Client: The target is a cold-shock DNA-binding domain protein from Marinomonas: MQRLTGNVKWFNDAKGIGFIKREADTDVFVHYKSISCTGHKTLKKGQSVSFVLTKTDFGLQAMDVQVENSVTQPAHKDINEQAVGH

My starting binder is a nanobody, numbered sequentially along its chain: QVQLQESGGGLVQAGGSLRLSCAASGFIYKFSLMGWYRQAPGKEREFVAWILRSGYTDYADSVKGRFTISRDNAKNTVYLQMNSLKPEDTAVYYCARTIITPEGEYDYWGQGTQVTVSS

The predicted pose of the binder on its target:
């Protein structure tokens, strides 16, 4: 099972849907049920994530999405959700 | 242009069943959510059920085990099977479609269909 990395491009918490951007590669759809965390399953724009890429008949989807530690909120930035994540 | 047409609402006794249908027209998109919201008099519109084109489903806690969402891709139609209906399920049920793109999401709503559950 190959894990890939990317950054959250946007995520709608109310609907549990969003997209992950990758360096020089196709953006990947994510559904909240595929987020591996305790508590409220959500993502914020700019977060670094790892995931398993799944190809479907209508596009790429991320499975087993995990937020990567230590690099999601640099001290001088503090927040990552409203920052321009690019 | 997305158009959504609901049908299947009506009056039913508590404990009964209804099946709602929502036919969508006018587009083909890679990712979309289709589903149902409902709004009772004096209350906020609330989520009921969604289905992704991939088949993933999600339900509000209040309807889990009683409602089943499904879709017929050939007819571009989603269905909401509502069993064990309660008076608390009385509401206008709205079909909704969210088109999901890398750049964002776009919401489309039907006109609504009344469901009334008598005690």
């Amino acid at each position: 099972m190959q894990r890939l990395t990317g950054n959250v491009k946007w995520f709608n918490d109310a609907k549990g849907i969003g997209f992950i951007k990758r360096e020089a590669d196709t953006d990947v759809f994510v559904h909240y049920k595929s987020i591996s965390c305790t508590g409220h399953k959500t993502l914020k724009k700019g977060q670094s994530v790892s995931f398993v890429l799944t190809k479907t008949d209508f596009g790429l989807q991320a499975m087993d999405v995990q937020v990567e530690n230590s690099v999601t909120q640099p001290a001088h930035k503090d927040i990552n959700e409203q920052a321009v994540g690019h | 242009q997305v158009q959504l047409q609901e049908s299947g609402g009506g009056l039913v006794q508590a404990g009964g069943s209804l099946r709602l249908s929502c036919a969508a027209s006018g587009f083909i998109y890679k990712f979309s959510l289709m589903g149902w919201y409902r709004q009772a008099p004096g209350k906020e519109r609330e989520f009921v059920a969604w289905i992704l084109r991939s088949g993933y489903t999600d339900y509000a806690d209040s309807v889990k085990g009683r409602f089943t969402i499904s879709r017929d891709n050939a007819k571009n139609t989603v269905y909401l099977q509502m069993n064990s209906l309660k008076p608390e399920d009385t509401a206008v049920y709205y079909c909704a479609r969210t088109i999901i793109t890398p750049e964002g999401e776009y919401d489309y709503w039907g006109q609504g269909t009344q469901v009334t559950v008598s005690s």

Where does it sit?

Consultant: On a strand surface bearing the target's W10, I17, F19 and F29, with loop residues K15 and F58 and helical Y32 and K33 nearby. Every structure and outcome here is computed, with nothing measured in a lab.

Client: The first step is G to L at position 104 and D to E at position 107. G104 grazes target W10, and D107 forms a salt bridge with target K15. Is this a predicted improvement?

Consultant: No, it's a setback, with no reliable binding pose. Leucine may strain the loop, or the longer glutamate may misplace its charge. The start remains the parent sequence.

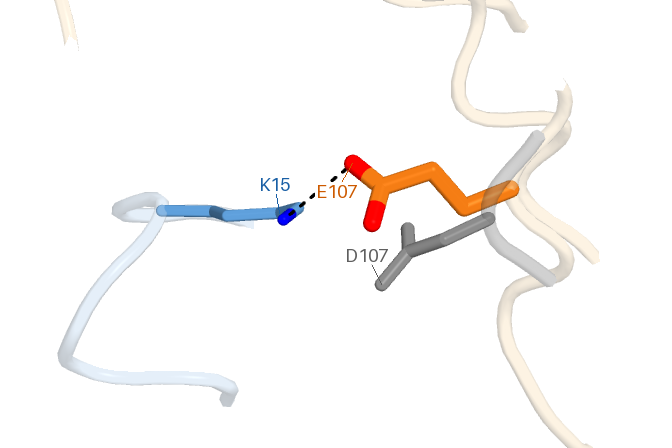
D to E at position 107 beside target K15, with the old side chain gray, the new orange and target residues blue. Throughout, dashed lines are the polar contacts of just the one model drawn; the text counts only contacts that most of the models share.

Client: Next, F to V at position 31 and L to W at position 33. F31 rests against target F19, F29, F58 and G59, and L33 against target I17. Does this outperform the parent sequence?

Consultant: It's predicted to underperform badly, without a clear pose. Valine probably leaves the aromatic patch uncovered, while tryptophan may crowd its neighbors.

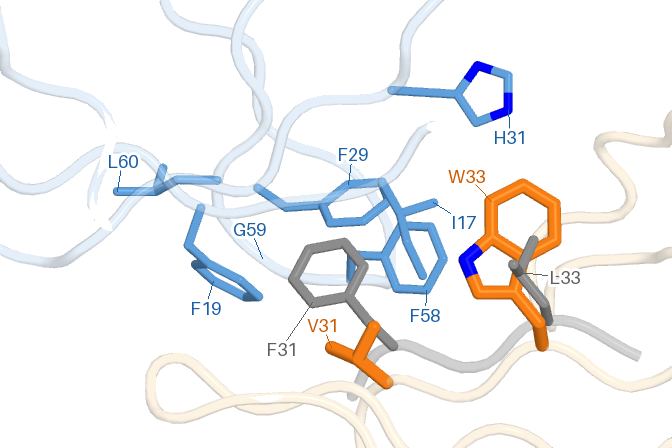
F to V at position 31 and L to W at position 33, near target I17, F19, F29 and F58.

Client: Take Y to D at position 56 and E to N at position 105. Y56 skims target H31, S34, Q61 and M63. E105 touches target W10, hydrogen-bonds to N12 and pairs with K15. Tighter, looser or the same?

Consultant: Tighter, as modelled, so this becomes the parent sequence. D56 makes no lasting contact. N105 loses the salt bridge but keeps target W10 and N12 and adds I17. A shorter side chain may fit better there, though either mutation could be responsible.

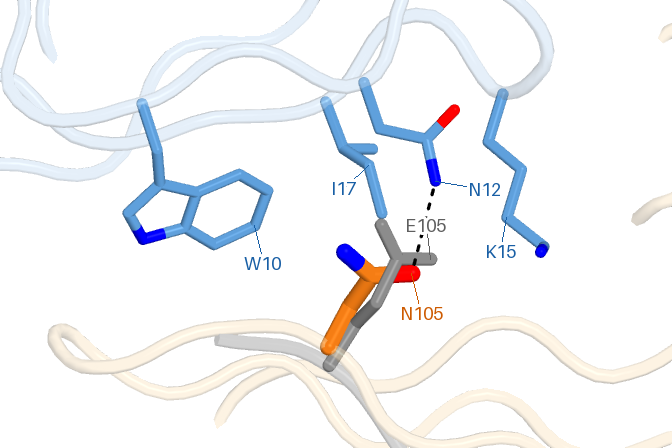
E to N at position 105, with target W10, N12, K15 and I17.

Client: Now W to D at position 50 and D to W at position 107. W50 lies against target K15, the salt-bridge partner of D107. An improvement?

Consultant: No, a large predicted setback, with no dependable pose. Lysine offers a hydrocarbon stem and a charged tip, and exchanging ring and acid probably mismatches both.

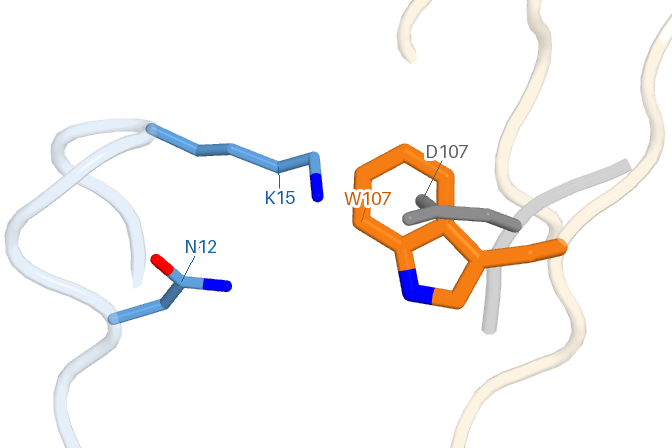
D to W at position 107, overlaid on the earlier pose near target N12 and K15.

Client: What about I to T at position 100 and N to Q at position 105? I100 contacts target W10, I17, F19 and F29; N105 meets target W10, N12 and I17. Is it fair to say this does better?

Consultant: No, it's predicted to do far worse, and its placement is uncertain. Polar threonine likely suits that hydrophobic surface poorly, and glutamine may be too long.

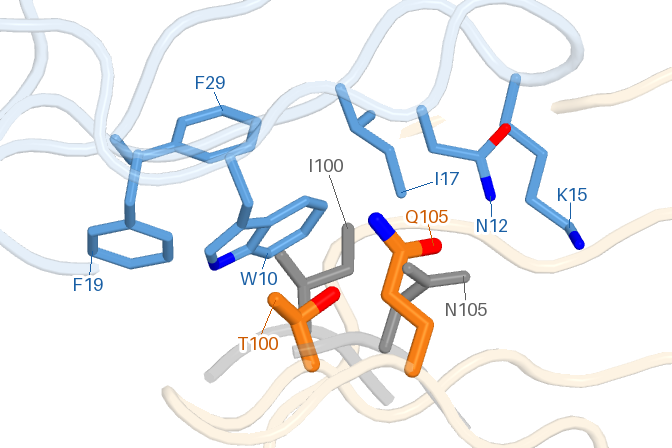
I to T at position 100 and N to Q at position 105, overlaid on the earlier pose near target W10, N12, I17 and F19.

Client: Then K to F at position 30 and F to D at position 31. Both old residues touch target F58, with F31 also covering target F19, F29 and G59. Your verdict?

Consultant: Much looser, by prediction, with no convincing pose. Burying an acid among phenylalanines is probably costly, and a ring next door doesn't appear to compensate.

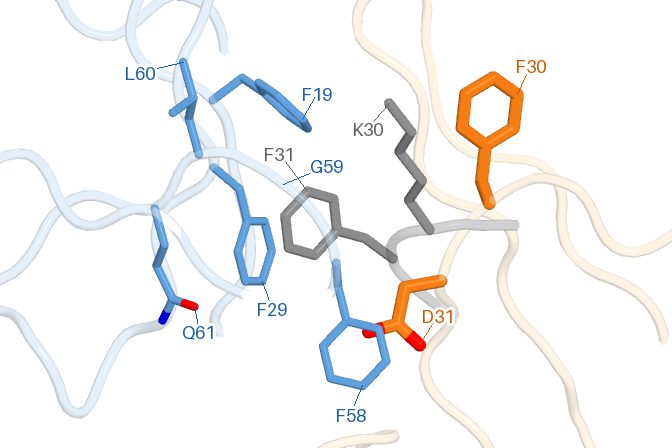
K to F at position 30 and F to D at position 31, overlaid on the earlier pose near target F19, F29 and F58.

Client: Consider T to Q at position 98 and D to Q at position 107. T98 leans on target K15 while D107 pairs with its charge. Does that improve things?

Consultant: No, predicted binding falls sharply, and no pose is trustworthy. Neutral glutamine cannot preserve the salt bridge, and it may be too bulky to replace threonine.

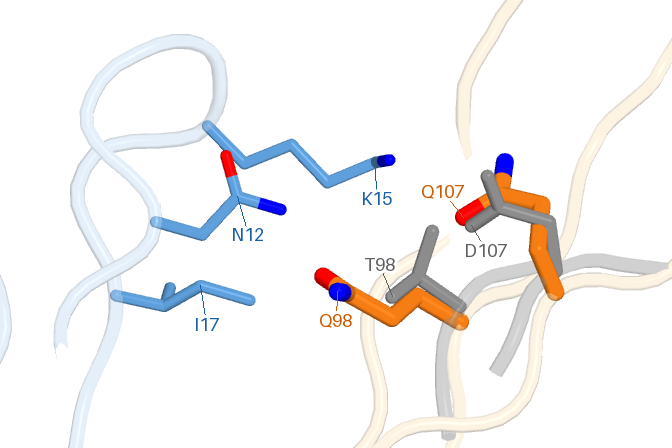
T to Q at position 98 and D to Q at position 107, overlaid on the earlier pose near target K15.

Client: Next come D to N at position 58 and D to R at position 107. D58 hydrogen-bonds to target Y32, and D107 pairs with target K15. Does this beat the parent sequence?

Consultant: It falls far short in the prediction, with no settled pose. Arginine likely repels the lysine, and asparagine may accept tyrosine's hydrogen bond less well.

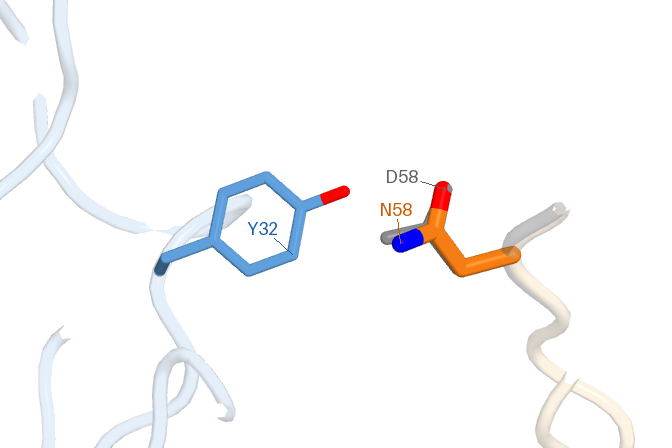
D to N at position 58, overlaid on the earlier pose beside target Y32.

Client: Now T to A at position 57 and T to I at position 101. The threonines make backbone hydrogen bonds to target K33 and W10, respectively. Tighter, looser or unchanged?

Consultant: Predicted tighter, and both mutations carry forward. A57 keeps its backbone bond, while I101 only brushes target W10 and F19. Binder T98 gains a hydrogen bond to target K15, but binder E103 loses its salt bridge to target K9. These mixed changes don't clearly explain the gain.

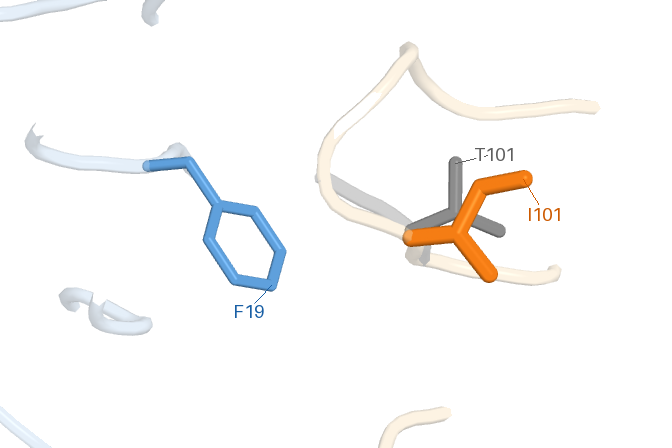
T to I at position 101, beside target F19.

Client: Take A to W at position 57 and G to A at position 104. A57 has that backbone bond to target K33, and G104 grazes target W10. An improvement?

Consultant: No, a large computed loss. W57 keeps the bond and adds packing against target K33, and A104 still grazes target W10, so contacts don't account for it. Perhaps the loop needs glycine's flexibility.

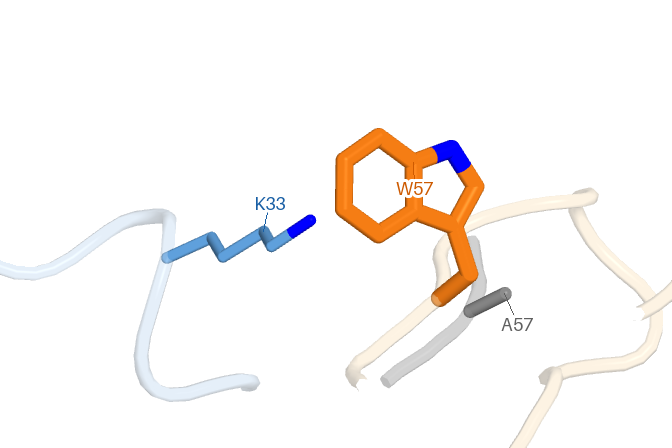
A to W at position 57, beside target K33.

Client: Then L to I at position 52 and D to G at position 58. L52 touches target H31; D58 rests against target Y32 and hydrogen-bonds to it. Would you say this outperforms the parent sequence?

Consultant: No, it's expected to underperform severely, with no clear placement. Glycine removes the side chain that meets the tyrosine, and isoleucine's earlier branching may fit poorly.

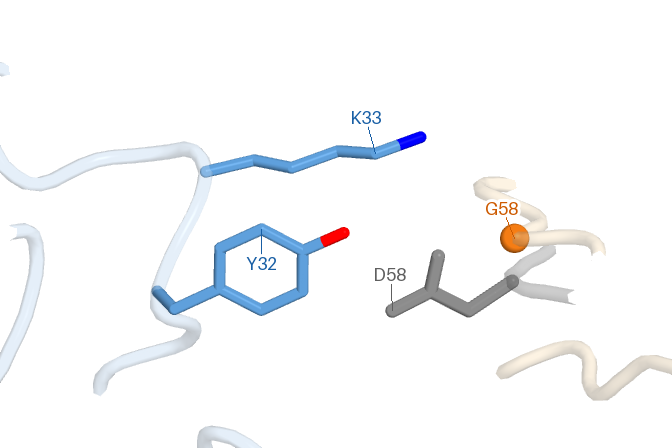
D to G at position 58, with target Y32 and K33.

Client: What's the verdict on I to T at position 28 and S to D at position 54? I28 has no consistent contact, and S54 sits against target F58.

Consultant: About the same predicted binding, so the parent sequence stays. T28 remains uninvolved, and D54 still meets target F58. Binder D56 gains a salt bridge to target K33 without evident net benefit.

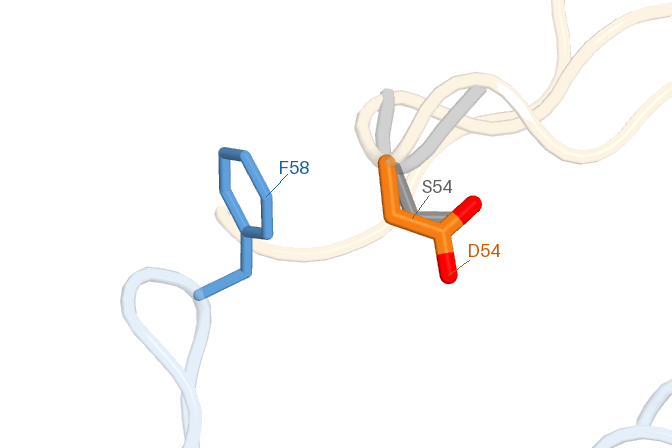
S to D at position 54, beside target F58.

Client: Next, I to V at position 100 and N to S at position 105. I100 covers target W10, I17, F19 and F29; N105 touches target W10 and I17 and hydrogen-bonds to N12. Is that an improvement?

Consultant: No, it's predicted to be worse. V100 keeps the same partners, S105 retains only target W10, and binder L33 loses touch with target K15. The smaller side chains probably fill the interface less well.

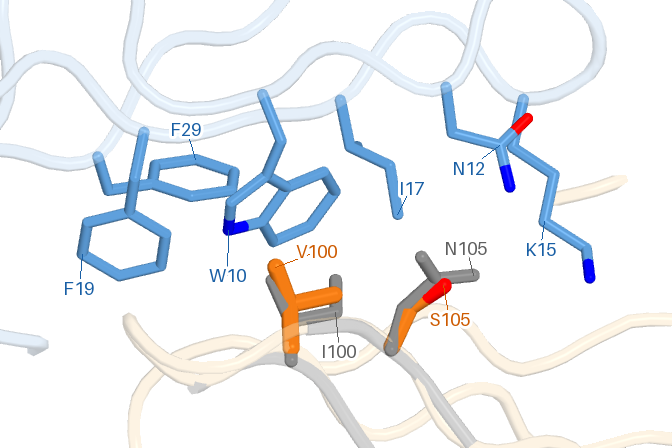
I to V at position 100 and N to S at position 105, near target W10, N12, I17 and F19.

Client: Consider K to S at position 30 and N to D at position 105. K30 lies against target F58, and N105 meets target W10, N12 and I17. Does this outperform the parent sequence?

Consultant: It does in the prediction, and replaces it. S30 only skims target F58. D105 holds target W10, N12 and I17, hydrogen bond included, and adds a salt bridge to K15. Aspartate plausibly combines asparagine's length with glutamate's charge, though serine may contribute too.

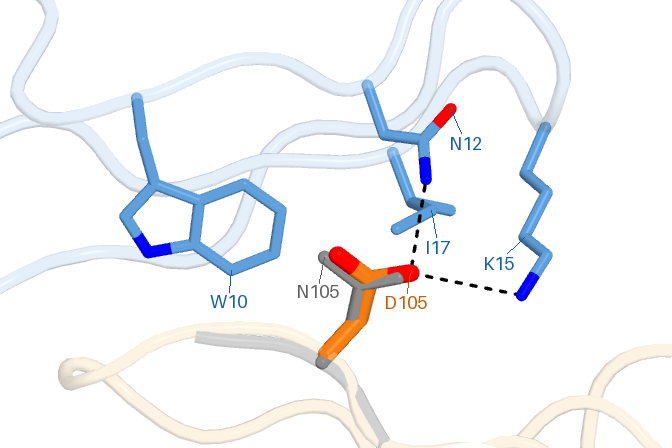
N to D at position 105, with target W10, N12, K15 and I17.

Client: Now S to R at position 30 and F to Y at position 31. S30 skims target F58, while F31 contacts target F29, F58 and G59. Tighter, looser or the same?

Consultant: Looser, as modelled. R30 takes over target F58 and G59, while Y31 meets target F19 and F29 and hydrogen-bonds to the L60 backbone. Accommodating the hydroxyl may pull the ring from a better position.

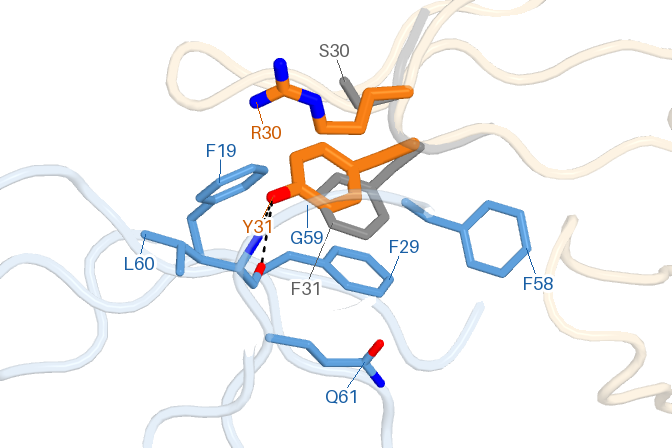
S to R at position 30 and F to Y at position 31, near target F19, F29, F58 and L60.

Client: Suppose S to R at position 30 comes with T to K at position 98. S30 brushes target F58, and T98 hydrogen-bonds to target K15. Any improvement?

Consultant: No, a major predicted setback, without a reliable pose. The new lysine probably repels target K15, although arginine may share the blame.

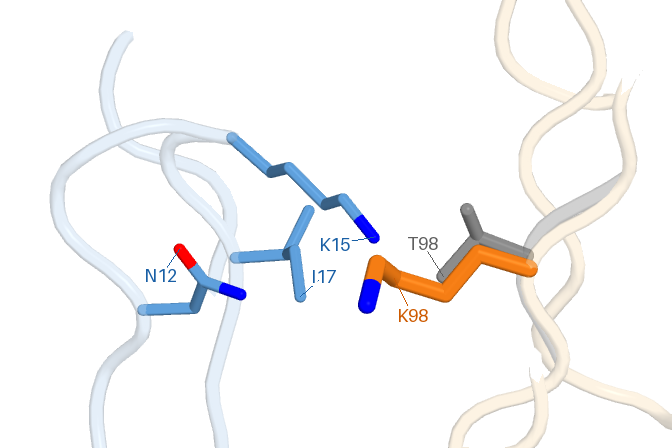
T to K at position 98, overlaid on the earlier pose near target N12, K15 and I17.

Client: Take L to F at position 52 and D to Y at position 107. L52 contacts target F29 and H31, and D107 pairs with target K15. Does this do better than the parent sequence?

Consultant: It's predicted to do far worse, with its pose unresolved. Tyrosine lacks the charge for the salt bridge, and phenylalanine may overfill leucine's space.

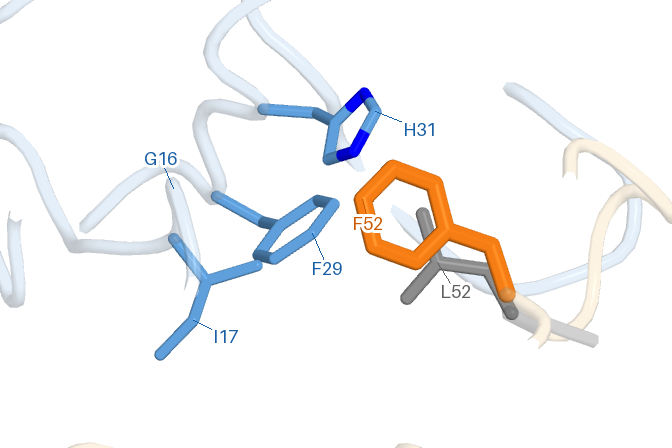
L to F at position 52, overlaid on the earlier pose near target F29 and H31.

Client: Which design ranks highest overall?

Consultant: The one carrying S30, D56, A57, I101 and D105: QVQLQESGGGLVQAGGSLRLSCAASGFIYSFSLMGWYRQAPGKEREFVAWILRSGDADYADSVKGRFTISRDNAKNTVYLQMNSLKPEDTAVYYCARTIIIPEGDYDYWGQGTQVTVSS

Its predicted binding is far better than the start's, with moderate confidence in the interface.

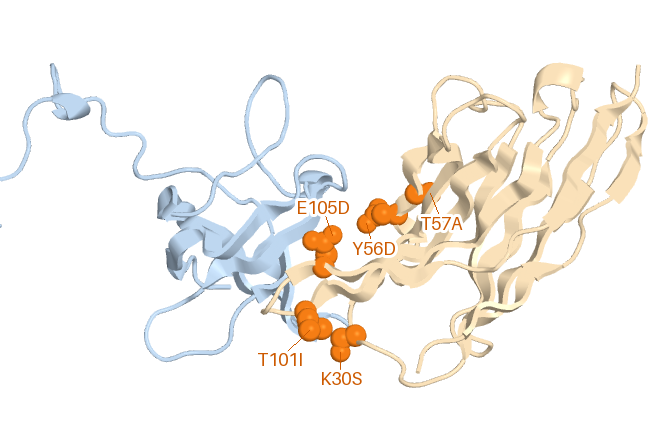
The final complex, target pale blue and binder pale orange, with side chains that differ from the start as orange spheres.

Client: So what does this target want from a binder?

Consultant: The predictions favor hydrophobic side chains on its aromatic face: binder F31, L52 and a full-sized I100. Around target K15, they favor short acids at binder positions 105 and 107, a small polar T98 and packing from W50. Binder D58 hydrogen-bonds to target Y32, while binder A57 and P102 supply backbone bonds.

Because the mutations come in pairs, individual preferences are inferences. Still, the predictions argue against polar or smaller replacements at binder positions 31 and 100, positive charge near target K15, and giving up binder D58, G104 or D107.